# Interface mutations in a nanobody designed against Mini-ribonuclease 3

The helical site on Mini-ribonuclease 3 from Bacillota posed a problem of mixed chemistry. Hydrophobic side chains lay among amides and glutamates, so a binder had to cover nonpolar surface without leaving buried polar groups unpaired. Nothing was measured in a laboratory: all structures and effects described here were computed.

Target sequence: MRTYSPITLAFVGDAVYELLVRQYIAQHMNAPANKLHLKAVERVCCTFQSQAFARIEPVLTQEEADVFRRGRNSSTQRVPKHAKPVEYRRATGVEALFGYLYLKGDNQRIEELFARMMEDEGKTDSDSAQEKDNAQSHE

Starting nanobody (VHH) sequence: QLQLVESGGGLVQAGGSMRLSCAASNNIFHLAVGWHRQAPGKQRELVAKIYIDGITDADSVKGRFTISRDNTKNTVYLQMNSLKVEDTAVYYCAALYVLTGQLYWGQGTQVTVSS

A model of the two together, with the target as the first chain:
């Protein structure tokens, strides 16, 4: 197995994850470029990646969990002004995991984990009342 | 290798309904799965597609055909209502690995709509 630093893994994984987000958005809407970009930003931000990680954490192998922890624990970069340090480190761990899987050629596993991260939290688009309740409690 | 098996085709009267099934050998939740059709002398065309929570329908079947799936059975369905003679075609199930572009096809099932 090739050995890459956690920083290198996250560097690659950032691009892999963003590609998947952009494909996901393109599959769901046909819209002007500025709207597509805004939707992509929502899903590549540290807050989203950190929250979505909870959906995959229970199904990670020990090897995958170890890679995540190495990425999370290895961040030496300054946290962006508007990012929470915990969320930024978790996002780095997610990126390291995706980079690891990509560099090892496990594209099927990447797609499986990504689909779980994007899963509609048990809600449909027609559940606007339930979305209202969630938005009201968080806003 | 992913295998896709279509079923449910046959002969149906115009105005009738039919449901096609595409059974997959593996979990397909993470794949973009679609129904395509090919009428005699025509090119194969996308009819409907599903990816995670997104659905796309061709204009020619909008409002009449519904794609859905059951992840517990690794099966994707095409419910076809208000069938027309021009819907006569071989219907193919296709599954796409979105990162790599690897595409898998079923063998097809014939749908014949009689007037």
């Amino acid at each position: 197995m090739r050995t890459y630093s956690p920083i290198t893994l996250a560097f690659v994984g950032d691009a892999v994850y963003e590609l998947l987000v952009r494909q996901y958005i393109a599959q769901h809407m046909n819209a002007p470029a500025n709207k597509l970009h805004l939707k992509a930003v929502e899903r590549v931000c540290c807050t989203f990646q950190s929250q979505a990680f909870a959906r995959i954490e229970p199904v990670l192998t020990q090897e995958e969990a170890d890679v995540f922890r190495r990425g999370r624990n290895s961040s030496t970069q300054r946290v962006p002004k508007h990012a929470k340090p915990v969320e930024y480190r978790r996002a780095t761990g997610v990126e390291a995991l995706f980079g690891y899987l990509y560099l090892k050629g496990d594209n099927q596993r990447i797609e499986e984990l990504f689909a779980r991260m994007m899963e509609d939290e048990g809600k449909t688009d027609s559940d606007s009342a339930q979305e209202k309740d969630n938005a009201q409690s968080h806003e | 290798q992913l295998q896709l098996v279509e079923s449910g085709g046959g002969l149906v009267q115009a105005g009738g309904s039919m449901r096609l099934s595409c059974a997959a050998s593996n979990n397909i939740f993470h794949l973009a799965v679609g129904w395509h059709r090919q009428a005699p002398g025509k090119q194969r065309e996308l009819v409907a597609k599903i990816y995670i929570d997104g659905i796309t329908d061709a204009d020619s079947v909008k409002g009449r055909f519904t794609i859905s799936r059951d992840n517990t059975k690794n099966t994707v369905y095409l419910q076809m209502n208000s069938l027309k003679v021009e819907d006569t075609a071989v219907y193919y199930c296709a599954a796409l690995y979105v990162l790599t572009g690897q595409l898998y096809w079923g063998q097809g099932t014939q749908v014949t709509v009689s007037s």

Residues were numbered sequentially along each chain, without an antibody scheme. In the starting model, the binder's first complementarity-determining region (CDR1) lay against target E111, E112 and A115. CDR2 met target Y24, Q27, H28, A115 and M118, while CDR3 met target L20, N107, Q108, I110 and E111. All mutations were in the binder, and each mutant was made from the best design so far and compared with it.

Mutant 1. L31V altered a CDR1 leucine that grazed target E111, and T100M a CDR3 threonine resting on target N107. The pair was predicted to hurt binding severely and was dropped. No reliable pose emerged, so the loss could not be traced to particular contacts or to either mutation.

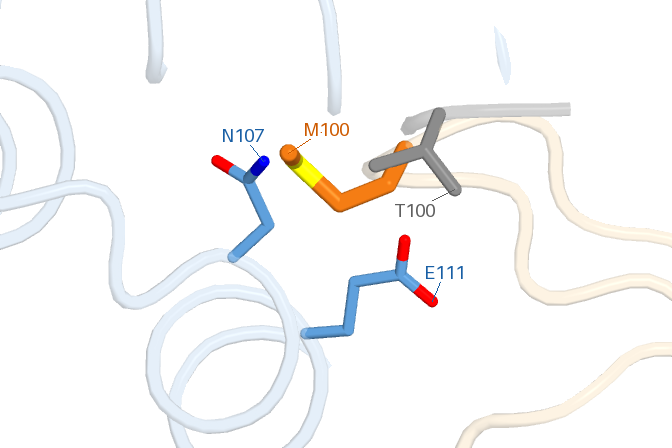
T100M superimposed on the earlier pose, with the old side chain gray, the new one orange, and target N107 and E111 blue. These views use one predicted model apiece and draw its polar contacts as dashes; the description keeps to bonds found in a majority of the models.

Mutant 2. H30Y and A32L changed CDR1, where H30 lay against target E111 and E112 and A32 scarcely reached target Q27. The prediction was that they strengthened binding, and both were kept. Y30 retained the glutamate contacts and added packing and a hydrogen bond with target Q108, while L32 settled against target Q27. Both larger side chains plausibly closed gaps, although their contributions were not separated.

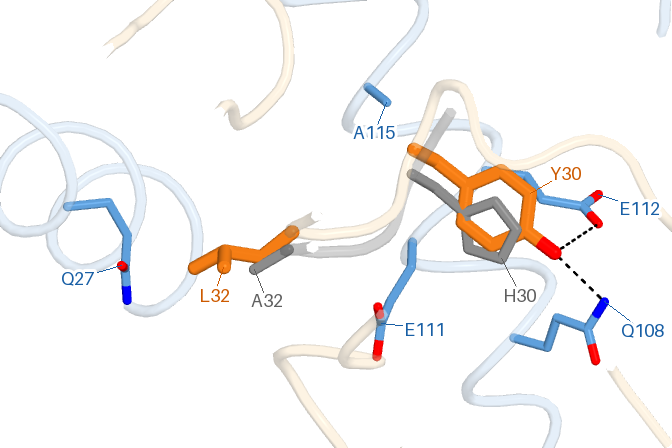
H30Y and A32L with target Q27, Q108, E111 and E112.

Mutant 3. K49H, T56H and L99N were combined. In CDR2, K49 had hydrogen-bonded to target Q27, which T56 only brushed. In CDR3, L99 had contacted target N107, I110 and E111, with a backbone hydrogen bond to the last. The computed outcome was a large loss of binding, and none was retained. The pose was unresolved, but shortening the lysine or making the leucine polar could each have been costly.

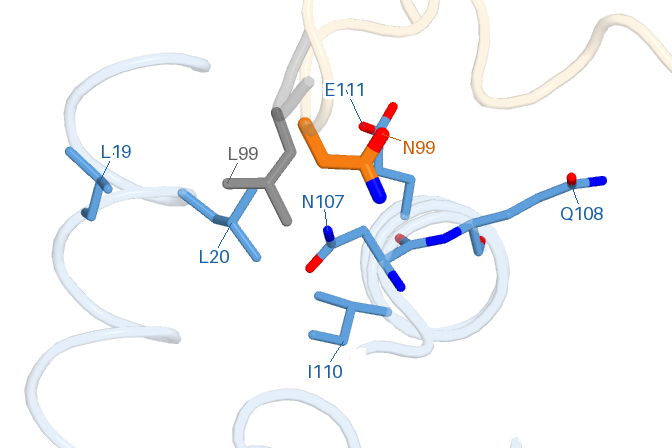
L99N superimposed on the earlier pose, with target L20, N107, I110 and E111.

Mutant 4. Y30K, Y51L and V98R spanned all three loops. Y30 had engaged target Q108, E111 and E112; Y51, target Y24, Q27 and H28; and V98, target Q23 and, through its backbone, E111. Placed in the best design so far, they shifted predicted binding very unfavorably and were discarded. Without a dependable pose, the removal of two aromatic rings and crowding by arginine remained conjectural causes.

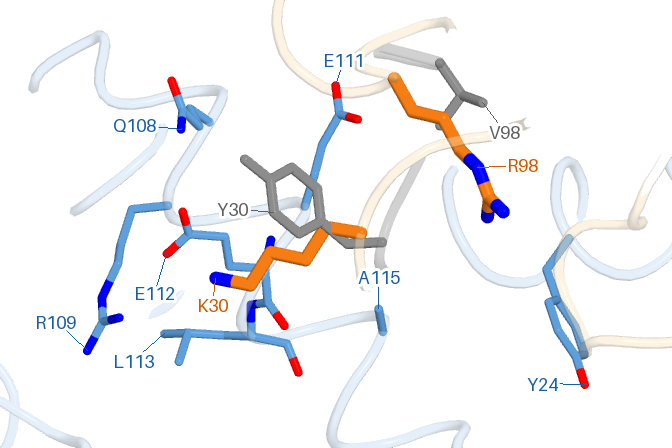
Y30K and V98R superimposed on the earlier pose, with target Y24, Q108, E111 and E112.

Mutant 5. G54H and G101Q replaced two glycines. G54 in CDR2 had made a backbone hydrogen bond to target H28, whereas G101 in CDR3 had no persistent contact. The pair was predicted to help binding and was carried forward. H54 packed and hydrogen-bonded with target Y24 and H28, and Q101 hydrogen-bonded to target Q23, as two amides readily can. These additions apparently outweighed the loss of binder Y51's contacts with target H28.

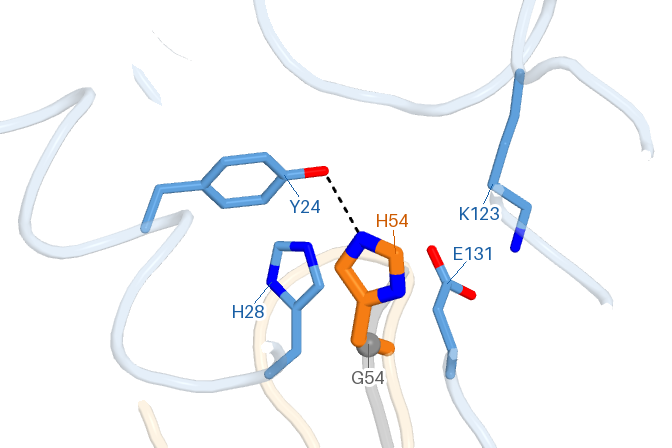
G54H with target Y24 and H28.

Mutant 6. Y30K and L32N replaced the CDR1 tyrosine lying on target E111 and E112 and the leucine lying on target Q27. They were expected to weaken binding greatly and were not kept. In a shifted pose, K30 met target A115 and formed a salt bridge with target E119, while N32 hydrogen-bonded to target Q27. Binder N27 and L99 gained contacts, but binder D53 lost its hydrogen bond to target Y24. The new interactions probably failed to repay the lost packing, since polar groups must shed water to pair.

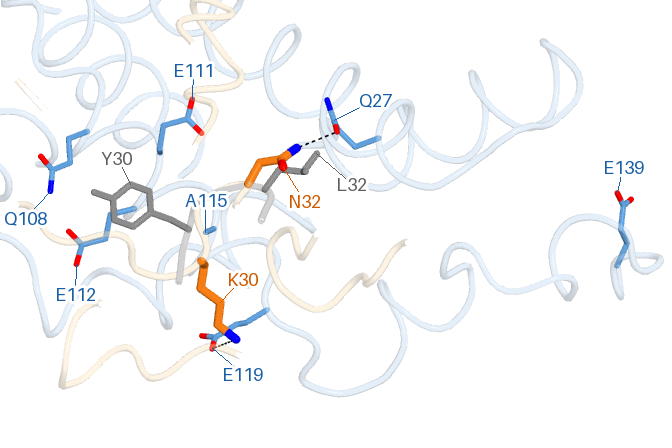
Y30K and L32N with target Q27, E111, E112, A115 and E119.

Mutant 7. Y51Q, D53K and L99Y were made together. Y51 had rested on target Y24 and Q27, D53 had hydrogen-bonded to target Y24 and the D120 backbone, and L99 had sat among target L20, N107, I110 and E111. The predicted result was a large loss of binding, and the set was rejected. No trustworthy pose was obtained; ring removal, charge reversal and added bulk were all possible causes.

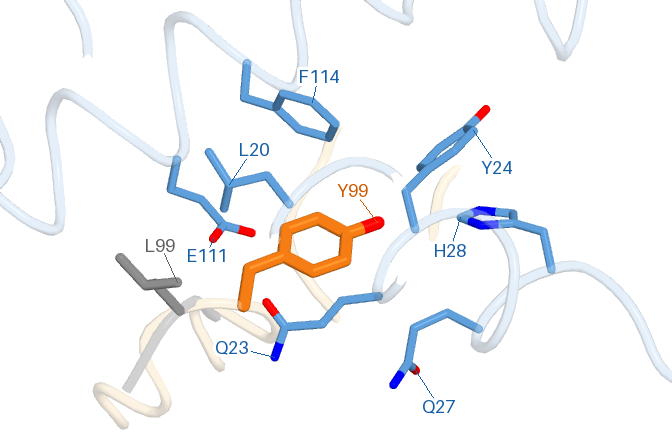
L99Y with target L20, Q23, E111 and F114.

Mutant 8. F29S removed a CDR1 ring from target E112, A115 and R116, and H54K replaced the histidine bonded to target Y24 and H28. In the best design so far, they left predicted binding about where it was and were not adopted. The pose moved, S29 made no lasting contact, and K54 lay against target Y24 and H28 without hydrogen bonds. Neither original side chain seemed essential, although opposing effects might have cancelled.

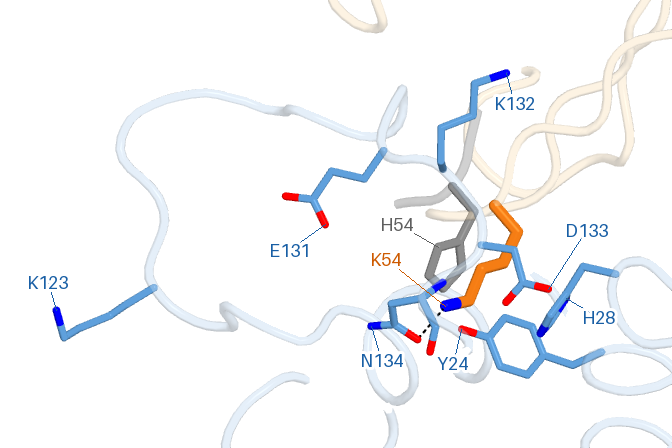
H54K with target Y24 and H28.

Mutant 9. D53T and H54L altered neighbors in CDR2. D53 had hydrogen-bonded to target Y24 and the D120 backbone, and H54 to target Y24 and H28. The pair was predicted to hurt binding and was set aside. In an altered pose, T53 kept the bond to target Y24 but lost D120, L54 kept only packing, and binder T56 gained a hydrogen bond to target H28. Because H54's bonds had seemed dispensable in mutant 8, losing the aspartate was the likelier, though unproven, cause.

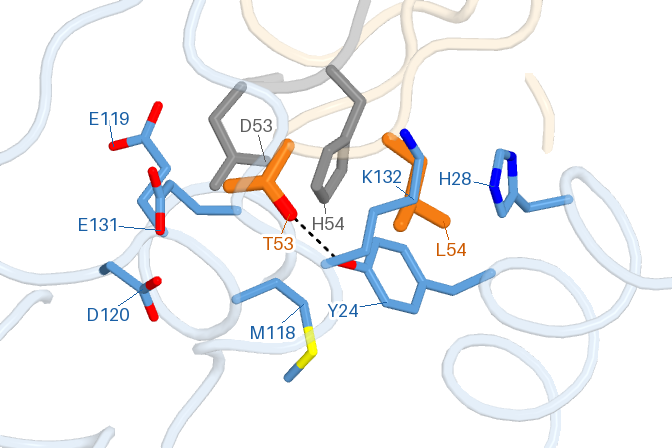
D53T and H54L with target Y24, H28 and D120.

Mutant 10. H54G removed the side chain contacting target Y24 and H28, and L103T changed a CDR3 residue with no regular target partner. Binding was expected to be essentially unchanged, and the best design so far stood. The backbones of G54 and binder Y51 hydrogen-bonded to target H28, as did binder D53, while binder K49 lost its bond to the target Q27 backbone. CDR2 thus appeared able to satisfy target H28 in alternative ways.

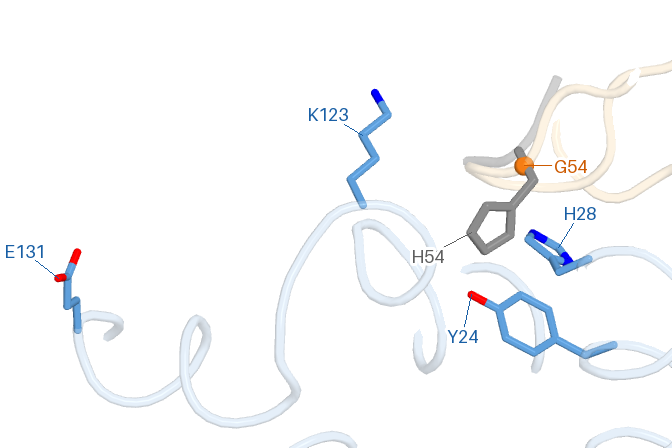
H54G with target Y24 and H28.

Mutant 11. Y30N and H54Y replaced the tyrosine against target E111 and E112 and the histidine bonded to target Y24 and H28. The modelled outcome was a large loss of binding, and neither was retained. Both new residues touched the same partners, though Y54 made no hydrogen bonds. Binder F29 exchanged target E112 for E119, binder V98 left target Q23, and binder K49 lost the target Q27 backbone. Reduced coverage by the small asparagine may have mattered, but the contacts did not clearly explain so large a loss.

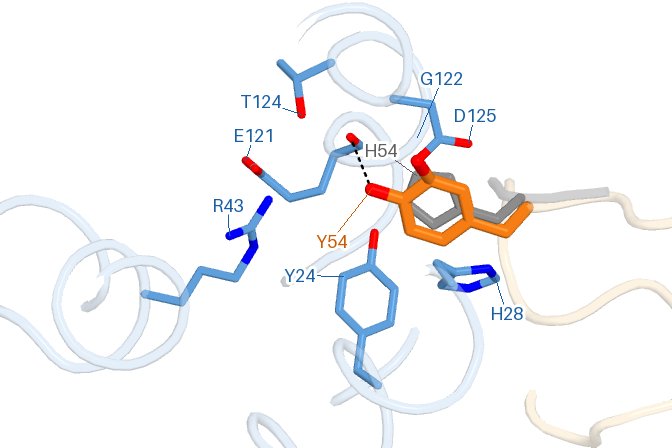
H54Y with target Y24 and H28.

Mutant 12. K49Q and I52N changed CDR2, where K49 had hydrogen-bonded to target Q27, including its backbone, and I52 had nestled among target Y24, F114, A115, M118 and E119. Introduced into the best design so far, they shifted predicted binding sharply for the worse and were dropped. The binder could not be placed reliably. Asparagine probably suited that largely hydrophobic patch poorly, although its effect was not isolated.

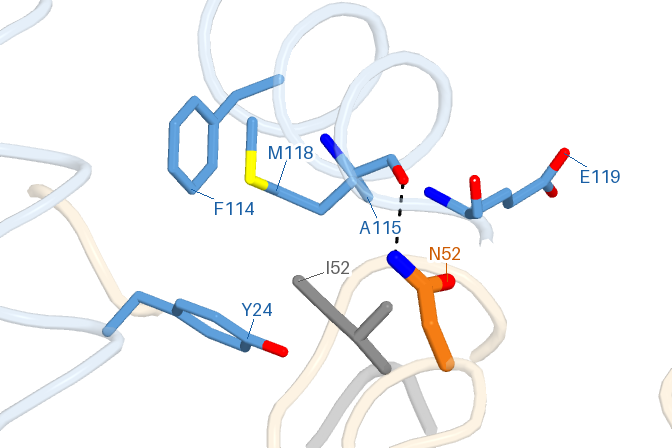
I52N with target Y24, F114, A115, M118 and E119.

Mutant 13. H54G, Y97R and T100I were combined. H54 had engaged target Y24 and H28, while in CDR3, Y97 had leaned on target E111 and T100 on target N107. The set was predicted to help binding and was kept. R97 formed a salt bridge with target E111 and also contacted Q108, I100 remained on target N107, and G54 only brushed target H28. The pose shifted, separating binder K49 from the target Q27 backbone and binder I52 from target F114. Charge pairing was a plausible source of the gain, but the other mutations could have contributed.

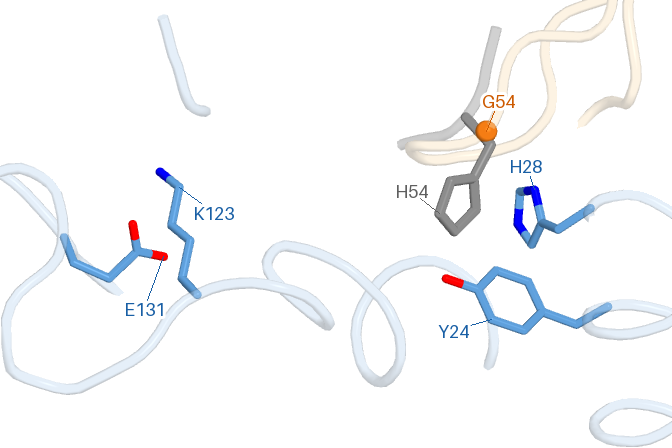
H54G beside target Y24 and H28.

Mutant 14. Y51Q and D53W replaced the CDR2 tyrosine covering target Y24 and Q27 and the aspartate hydrogen-bonded to target Y24 and H28. The prediction was that they weakened binding greatly, and both were discarded. No credible pose resulted. Glutamine offered less flat surface, and bulky tryptophan could not accept hydrogen bonds as a carboxylate does; either might have been responsible.

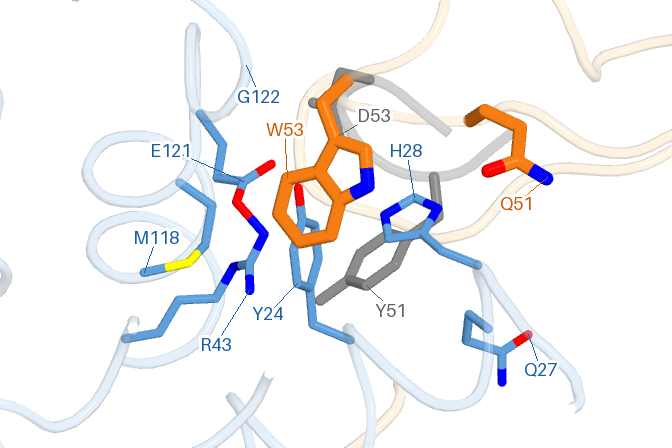
Y51Q and D53W superimposed on the earlier pose, with target Y24, Q27 and H28.

Mutant 15. Y30L and Y51R replaced two tyrosines. Y30 had contacted target Q108, E111 and E112, hydrogen-bonding to the first, and Y51 had covered target Y24 and Q27. The computed outcome was a large loss of binding, and the pair was rejected. New contacts could not be assigned, but the result was consistent with a need for aromatic packing at one or both positions.

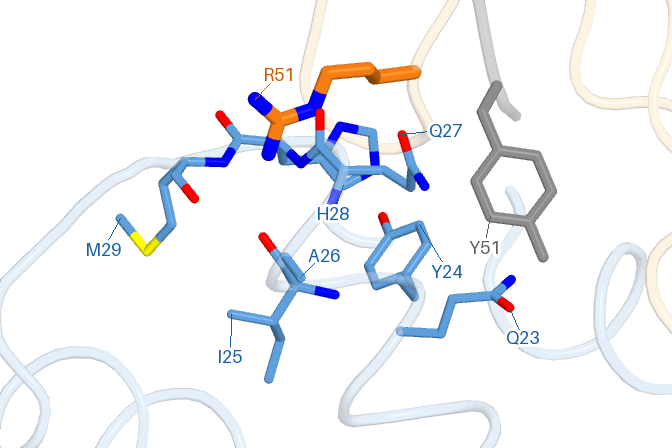
Y51R superimposed on the earlier pose, with target Y24, Q27 and H28.

Mutant 16. D53I and R97S removed the aspartate bonded to target Y24 and H28 and the arginine paired with target E111. Placed in the best design so far, they shifted predicted binding very unfavorably and were not kept. The pose was too uncertain to interpret, although neither replacement seemed equipped to reproduce the original polar interactions.

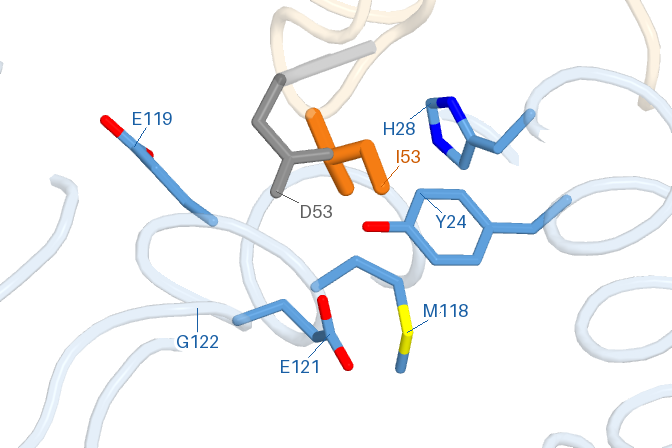
D53I superimposed on the earlier pose, with target Y24 and H28.

The best design overall was mutant 13, which differed from the start by H30Y, A32L, Y97R, T100I and G101Q, position 54 having returned to glycine. Its predicted binding was far better than that of the start, and its interface was modelled with moderate confidence.

Final sequence: QLQLVESGGGLVQAGGSMRLSCAASNNIFYLLVGWHRQAPGKQRELVAKIYIDGITDADSVKGRFTISRDNTKNTVYLQMNSLKVEDTAVYYCAALRVLIQQLYWGQGTQVTVSS

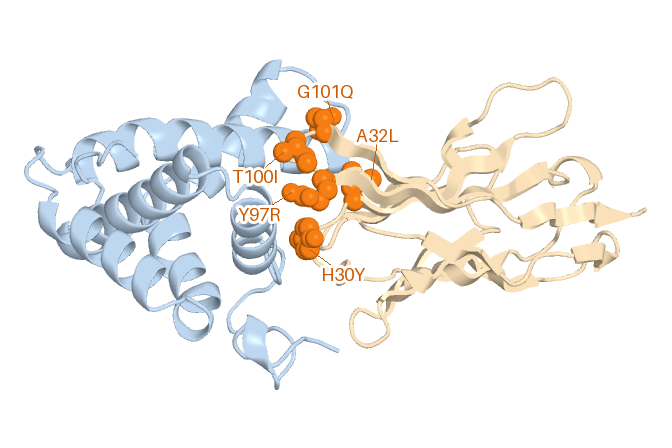
The final complex, with the target pale blue, the binder pale orange, and side chains differing from the start as orange spheres.

The predictions favored a binder combining hydrophobic packing with matched polar groups. Aliphatic I52 covered target Y24, A115 and M118, L99 lay against target L20 and I110, and L32 and I100 rested on target Q27 and N107, respectively. Aromatic Y30 covered target E111 and E112, and Y51 covered target Y24 and Q27. Among the binder's polar residues, acidic D53 paired with target Y24 and H28, basic R97 with target E111, K49 with target Q27, and Q101 with target Q23. Binder positions 29 and 103 appeared more tolerant, and position 54 accommodated glycine, histidine or lysine. Because mutations always came in combination, these preferences remained inferences. On that basis, the predictions disfavored polar replacements at binder positions 32, 52 and 99, removal of the tyrosines at 30 and 51, and loss of the lysine at 49 or the aspartate at 53.